# Reshaping a minibinder against CyaY

The target is the iron-sulfur cluster assembly protein CyaY: MTETEFLALVDQVLDSIESQADDWAASQDVDIETSRSGNVLTLVFEDGTHVVVNSQAAMQEIWVAARSGGFHYRYDGQHWNDTRGGPRLPDALSQICSEAAGVPVAVRL

The starting design is a 69-residue minibinder: MLRELFREFKRKSAEAETEEEVERLLSDFKDEMAGAARTSEDWKLFLELLSEAQEVFDRYLAELRRRAQ

Here is the predicted structure of the unmutated complex.
């Protein structure tokens, strides 16, 4: 995958996550603020918990920083797989964001 | 404490001999910052330092690639 293709794919992923987080605020009464600066998306929850999603083009990875640590994902043509064998990106974000929000929320990509 | 982690990242990056080392250093830096950030102010500083760390990473990665030629 070229760098241009990677960046376009990441842009779509971050737009999707941002849109879904905005929907949580609108439909599930989740107090969450989103902000986006280039390839960095930040989700801030009511208790001050941050979730940061960004990308690293040199390694073609999406990175997630959460209270539980840092996580890294690579695209295989279909899925964003955890480089350390954990849950895939949508499931991982669902778990992380549900814990931060205090209610079940879902991320689908 | 967050600025000290960033200074350590820069110091170690200058000593890195392979692309894999500098990639690991950036990954470790992010993990350490996430573990150390507690307040909204900490997270704001982390985001600023992450941007600076990306620039440092890009420079050392380019230097290491030139040395391998």

Binder helices 2 and 3 lie across the target's β-strands and adjoining loops. There, hydrophobic target residues V52, M59, W63 and A65 mingle with polar H50, N54, Q56 and H72.

Every structure and binding outcome here is predicted, and nothing is measured. Each mutant is compared with the working design, the best one so far.

## Mutant 1

Q: Binder S27 hydrogen-bonds to target H72, F57 rests against target Q56 and A58, and L61 grazes that alanine. How does S27R+F57L+L61F change binding?

A: It erodes predicted binding and is dropped. No reliable pose emerges, though arginine may be too long to replace serine's hydrogen bond.

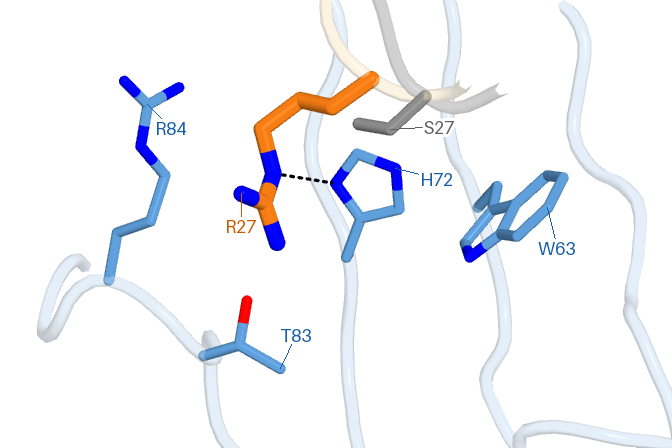
S27R near target W63, H72 and R84, with the old side chain gray, the new one orange and target residues blue. Each close-up shows one of several predicted models, with close polar atoms joined by dashes; the text counts only contacts that most of the models share.

## Mutant 2

Q: Binder S27 bonds to target H72, S40 brushes target H50, and W43 covers target H50 and V52. S27L+S40T+W43S: keep or toss?

A: Toss; computed binding worsens sharply. The binder's placement is uncertain, but serine probably leaves bare the patch that tryptophan covers.

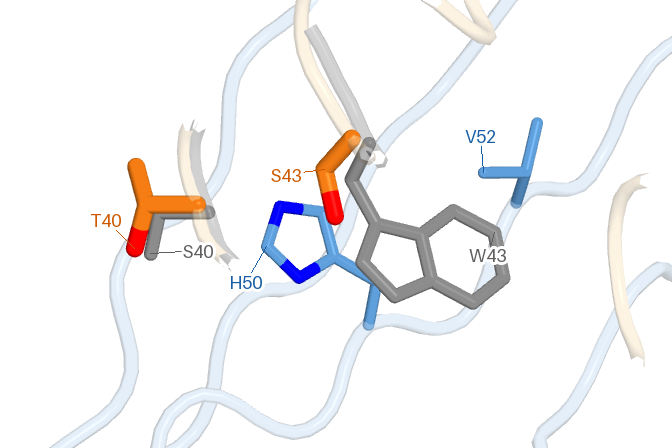
W43S and S40T, laid onto the working design's pose, beside target H50 and V52.

## Mutant 3

Q: Binder L26 contacts target W63, A34 meets target A65, and F57 touches target Q56 and A58. Is L26I+A34M+F57S beneficial, detrimental or neutral?

A: Strongly detrimental in the prediction, with no dependable pose. Methionine may crowd a close alanine pairing, while serine gives up aromatic packing.

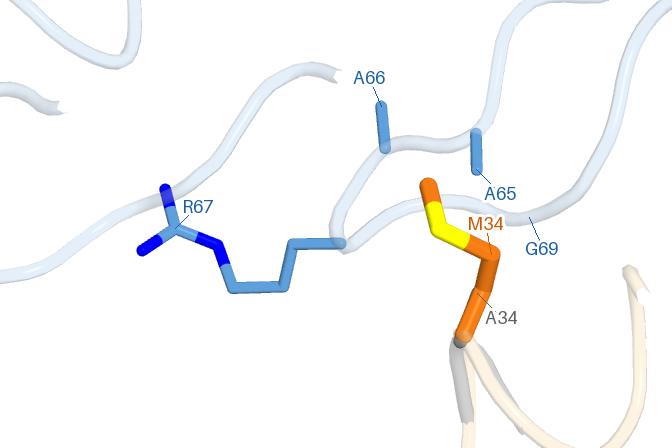
A34M, overlaid on the working design's pose, near target A65, A66, R67 and G69.

## Mutant 4

Q: Binder E23 touches target M59, and D31 skims target G70, H72 and R84. Binder K30 lies against target W63, hydrogen-bonding to its backbone and to target N54. If I introduce E23Y+K30M+D31L, does binding go down?

A: No, predicted binding holds about steady, and the working design stays. Y23 packs against target M59, E61, W63 and H72, bonding to E61 and H72. M30 contacts target N54, W63 and A65 without hydrogen bonds, and L31 meets target G69. The binder shifts, costing its F46, L47 and F57 some packing, so gains and losses plausibly cancel.

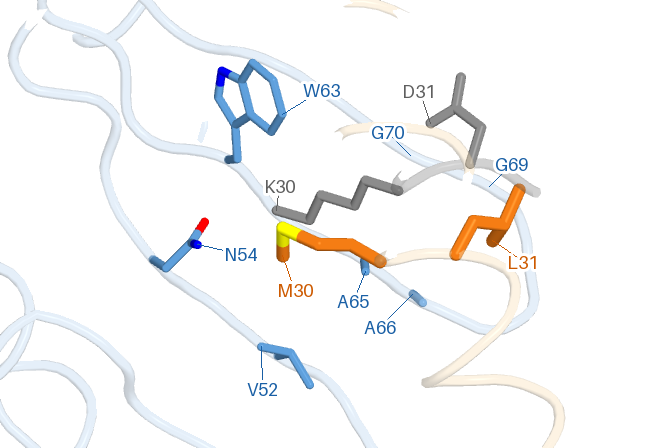
K30M and D31L with target N54, W63, A65 and G69.

## Mutant 5

Q: Binder K30 bonds to target N54 and W63, L50 just reaches that asparagine, and F57 leans on target Q56 and A58. Could K30R+L50K+F57L weaken the interaction?

A: Yes, it is expected to weaken it greatly. No trustworthy pose shows why, but burying a charge at binder position 50 could be costly.

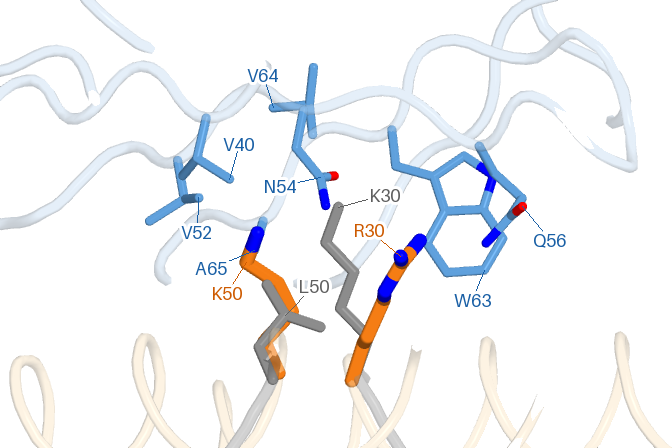
K30R and L50K, placed on the working design's pose, near target V40, N54 and W63.

## Mutant 6

Q: Binder E23 contacts target M59, while S27 and Q54 hydrogen-bond to target H72 and Q56, respectively. What is the expected outcome of E23L+S27H+Q54R?

A: Binding is likely impaired relative to the working design. The modelled pose is unsettled; the larger histidine and arginine may disrupt those hydrogen bonds.

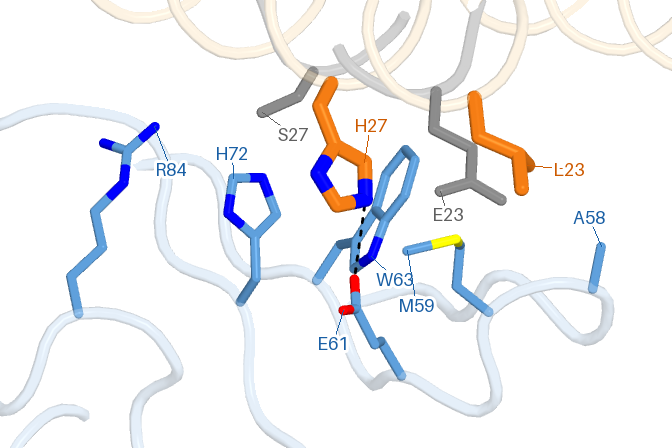
S27H and E23L with target M59, W63 and H72.

## Mutant 7

Q: Binder K30 bonds to target N54 and W63, D31 grazes target G70, H72 and R84, and F46 sits on target A65. What does K30R+D31E+F46Y do to binding?

A: It severely erodes modelled binding and leaves no convincing pose. These conservative mutations preserve charge, suggesting that side-chain size and shape matter here.

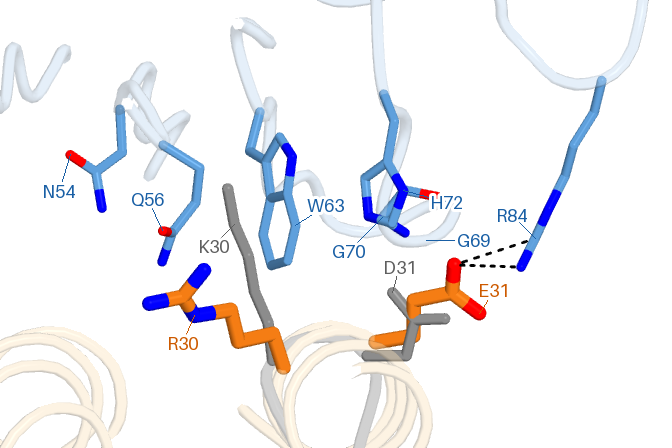
K30R and D31E with target N54, W63, H72 and R84.

## Mutant 8

Q: Binder K30 engages target N54 and W63, W43 covers target H50 and V52, and F57 meets target Q56 and A58. Keep or toss K30A+W43T+F57Q?

A: Toss; predicted binding is far worse. The new contacts cannot be assigned, but shrinking all three side chains probably removes support along the interface.

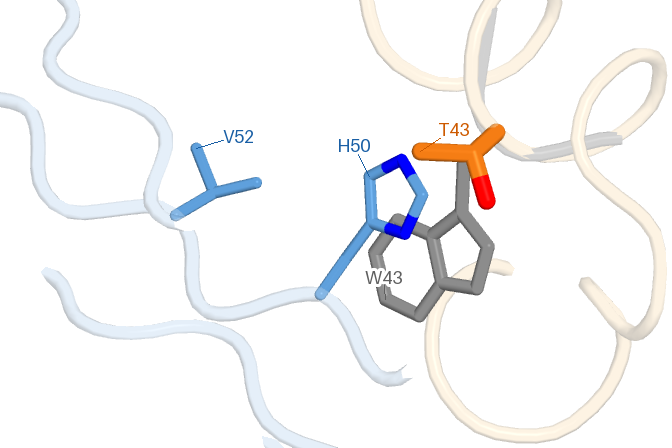
W43T, superimposed on the working design's pose, beside target H50 and V52.

## Mutant 9

Q: Binder D31 skims target G70, H72 and R84, W43 lies over target H50 and V52, and L61 brushes target A58. Which label fits D31W+W43L+L61Y: beneficial, detrimental or neutral?

A: Detrimental, by a wide computed margin. The pose is unresolved, though leucine, while hydrophobic, may be a poor substitute for tryptophan's broad ring.

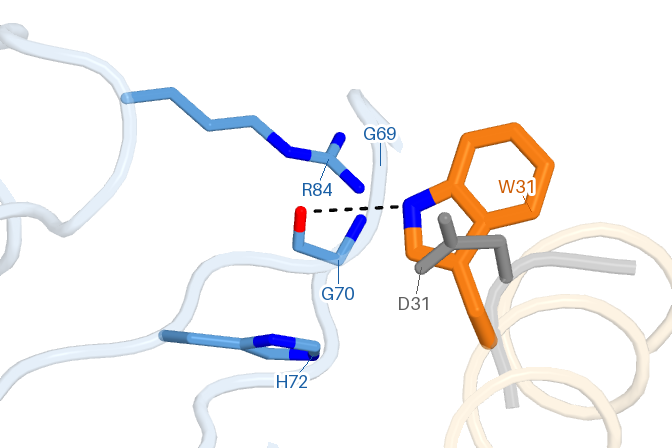
D31W with target G69, G70, H72 and R84.

## Mutant 10

Q: On binder helix 2, E23 touches target M59 and L26 touches target W63; Y60 on helix 3 makes no steady contact. With E23F+L26F+Y60E, does binding drop?

A: No, predicted binding rises greatly, and this becomes the working design. F23 and F26 keep the same partners, while binder D31 gains packing against target H72 and binder F46 against target V52. Phenyl rings plausibly suit methionine and tryptophan surfaces, although no single mutation can be credited.

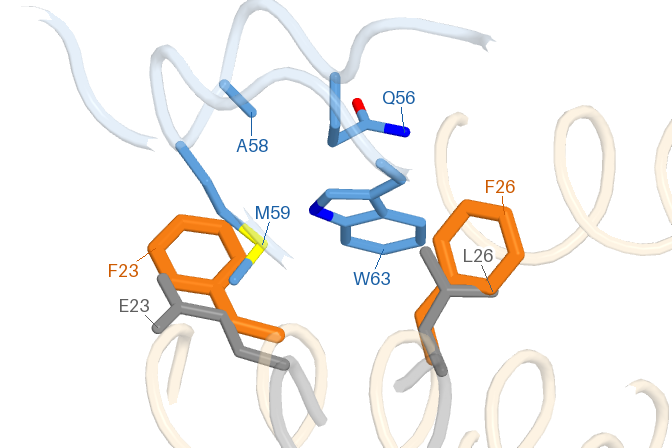
E23F and L26F with target Q56, A58, M59 and W63.

## Mutant 11

Q: Binder L25 has no lasting target contact, S40 grazes target G48 and H50, and F46 presses on target V52 and A65. Could L25I+S40T+F46L weaken the interaction?

A: Unlikely; it is predicted to strengthen it, and all three mutations carry forward. I25 and T40 add no contacts, and L46 only brushes target W63. However, binder D31 now hydrogen-bonds to target W63, and binder L50 packs against target N54. A smaller residue at 46 may let the helices settle differently.

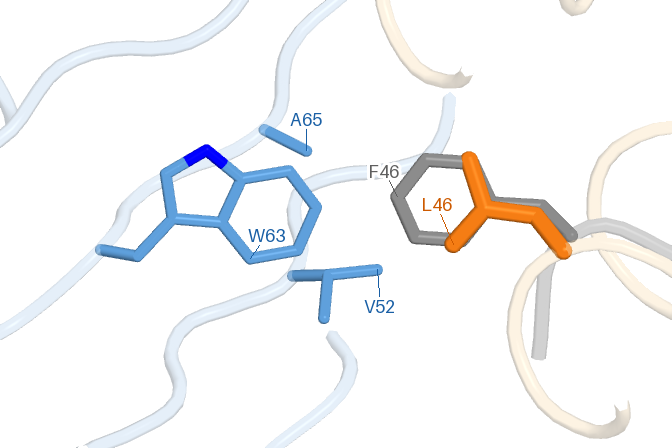
F46L with target V52, W63 and A65.

## Mutant 12

Q: Binder R7 and E15 on helix 1, and G35 on helix 2, make no steady target contacts. What outcome is expected for R7E+E15A+G35N?

A: Predicted binding improves, making this the working design. N35 lightly touches target G69 and G70, while E7 and A15 stay out of contact. Binder K30 regains a lapsed hydrogen bond to target N54, and binder L50 reaches target V40. The mutations' own contacts hardly explain the gain, which may be indirect.

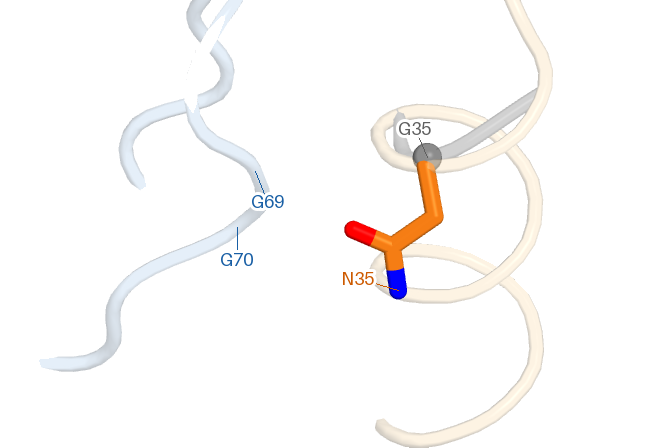
G35N beside target G69 and G70.

## Mutant 13

Q: Binder D31 now hydrogen-bonds to target W63 and H72 and forms a salt bridge with target R84. Binder K30 engages target N54 and W63, and F57 meets target Q56 and A58. How does K30F+D31Y+F57Y affect binding?

A: It erodes computed binding badly. F30 contacts target W63, V64, A65 and H72 but loses the N54 bond. Y31 hydrogen-bonds to target R84 but gives up aspartate's other bonds and salt bridge, and Y57 retains only target A58. Packing also changes elsewhere. Aromatic bulk apparently cannot replace the polar network.

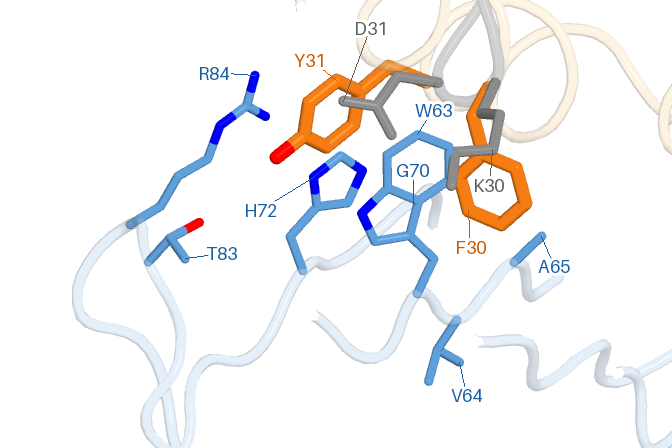
D31Y and K30F with target W63, A65, H72 and R84.

## Mutant 14

Q: On binder helix 3, L47 touches target V52, L50 nestles among target V40, N54 and W63, and F57 contacts target Q56 and A58. Is L47F+L50F+F57W one to keep or toss?

A: Toss; modelled binding falls steeply, without a credible pose. Larger rings may prop the helix away from the strands.

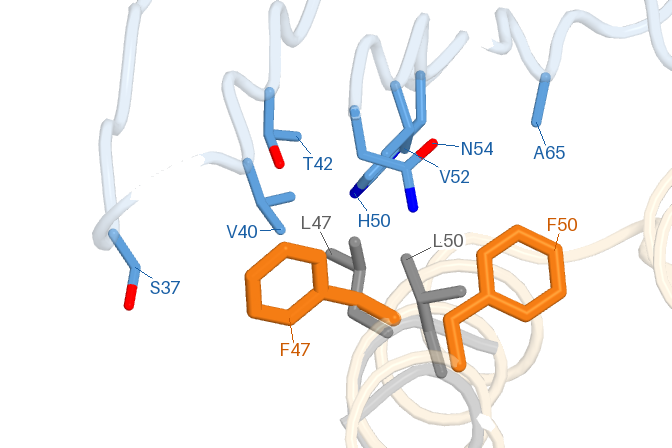
L47F and L50F with target V40, V52 and N54.

## Mutant 15

Q: Binder F23 covers target A58 and M59, L50 meets target V40, N54 and W63, and L61 grazes target A58. Does F23W+L50F+L61H count as beneficial, detrimental or neutral?

A: It is predicted to be very detrimental, with the placement left uncertain. L50F recurs from mutant 14, making crowding there a suspect, though an unproven one.

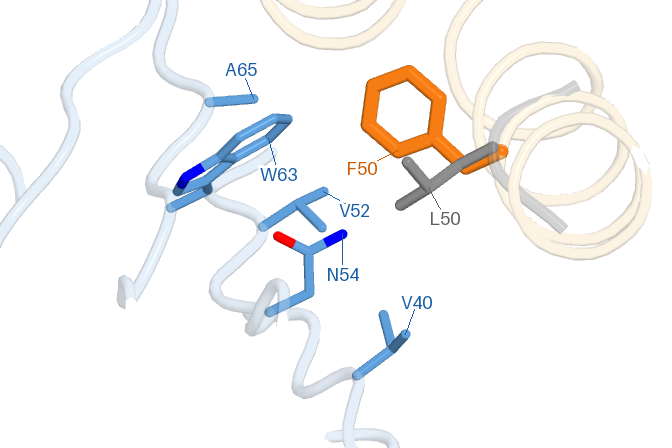
L50F with target V40, V52, N54 and W63.

## Mutant 16

Q: Binder F23 rests on target A58 and M59, while binder E52 and A53 lack steady contacts. If I introduce F23M+E52K+A53G, does binding go down?

A: No, computed binding stays about level, so the working design stands. M23 keeps both partners, although binder D31 loses its packing against target G70. Methionine seems able to supply a similar hydrophobic surface.

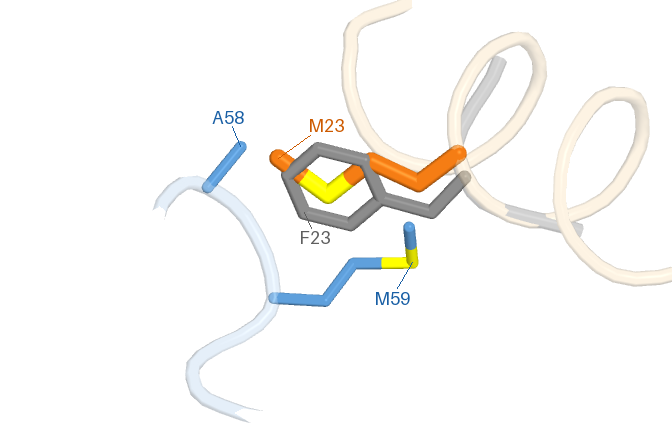
F23M beside target A58 and M59.

## What CyaY wants from a binder

The best design is mutant 12, predicted to bind far better than the start. It combines E23F+L26F+Y60E, L25I+S40T+F46L and R7E+E15A+G35N.

Its sequence is: MLRELFEEFKRKSAAAETEEEVFRIFSDFKDEMANAARTTEDWKLLLELLSEAQEVFDRELAELRRRAQ

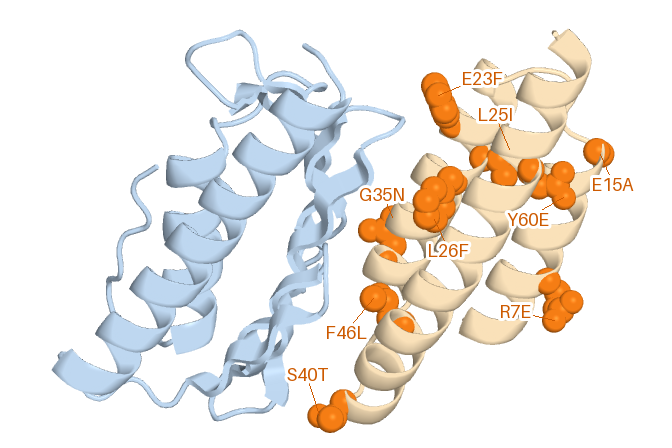
The final complex, with the target pale blue, the binder pale orange and side chains that differ from the start as orange spheres.

On binder helix 2, the predictions favor a polar center between hydrophobic contacts. K30 bonds to target N54, and D31 links target W63, H72 and R84. On either side, phenylalanine or methionine at 23 covers target A58 and M59, and small A34 fits against target A65 and G69.

On helix 3, they favor broad W43 over target H50, V52, A65 and A66, with leucines at 47 and 50 against the strands. Binder Q54 supplies a hydrogen bond to target Q56, and F57 packs against target Q56 and A58.

Because the mutations come in groups, lessons about single positions remain inferences. Within that limit, the predictions argue against shrinking binder W43, replacing F57, putting a charge or a ring at 50, or trading K30 and D31 for aromatics.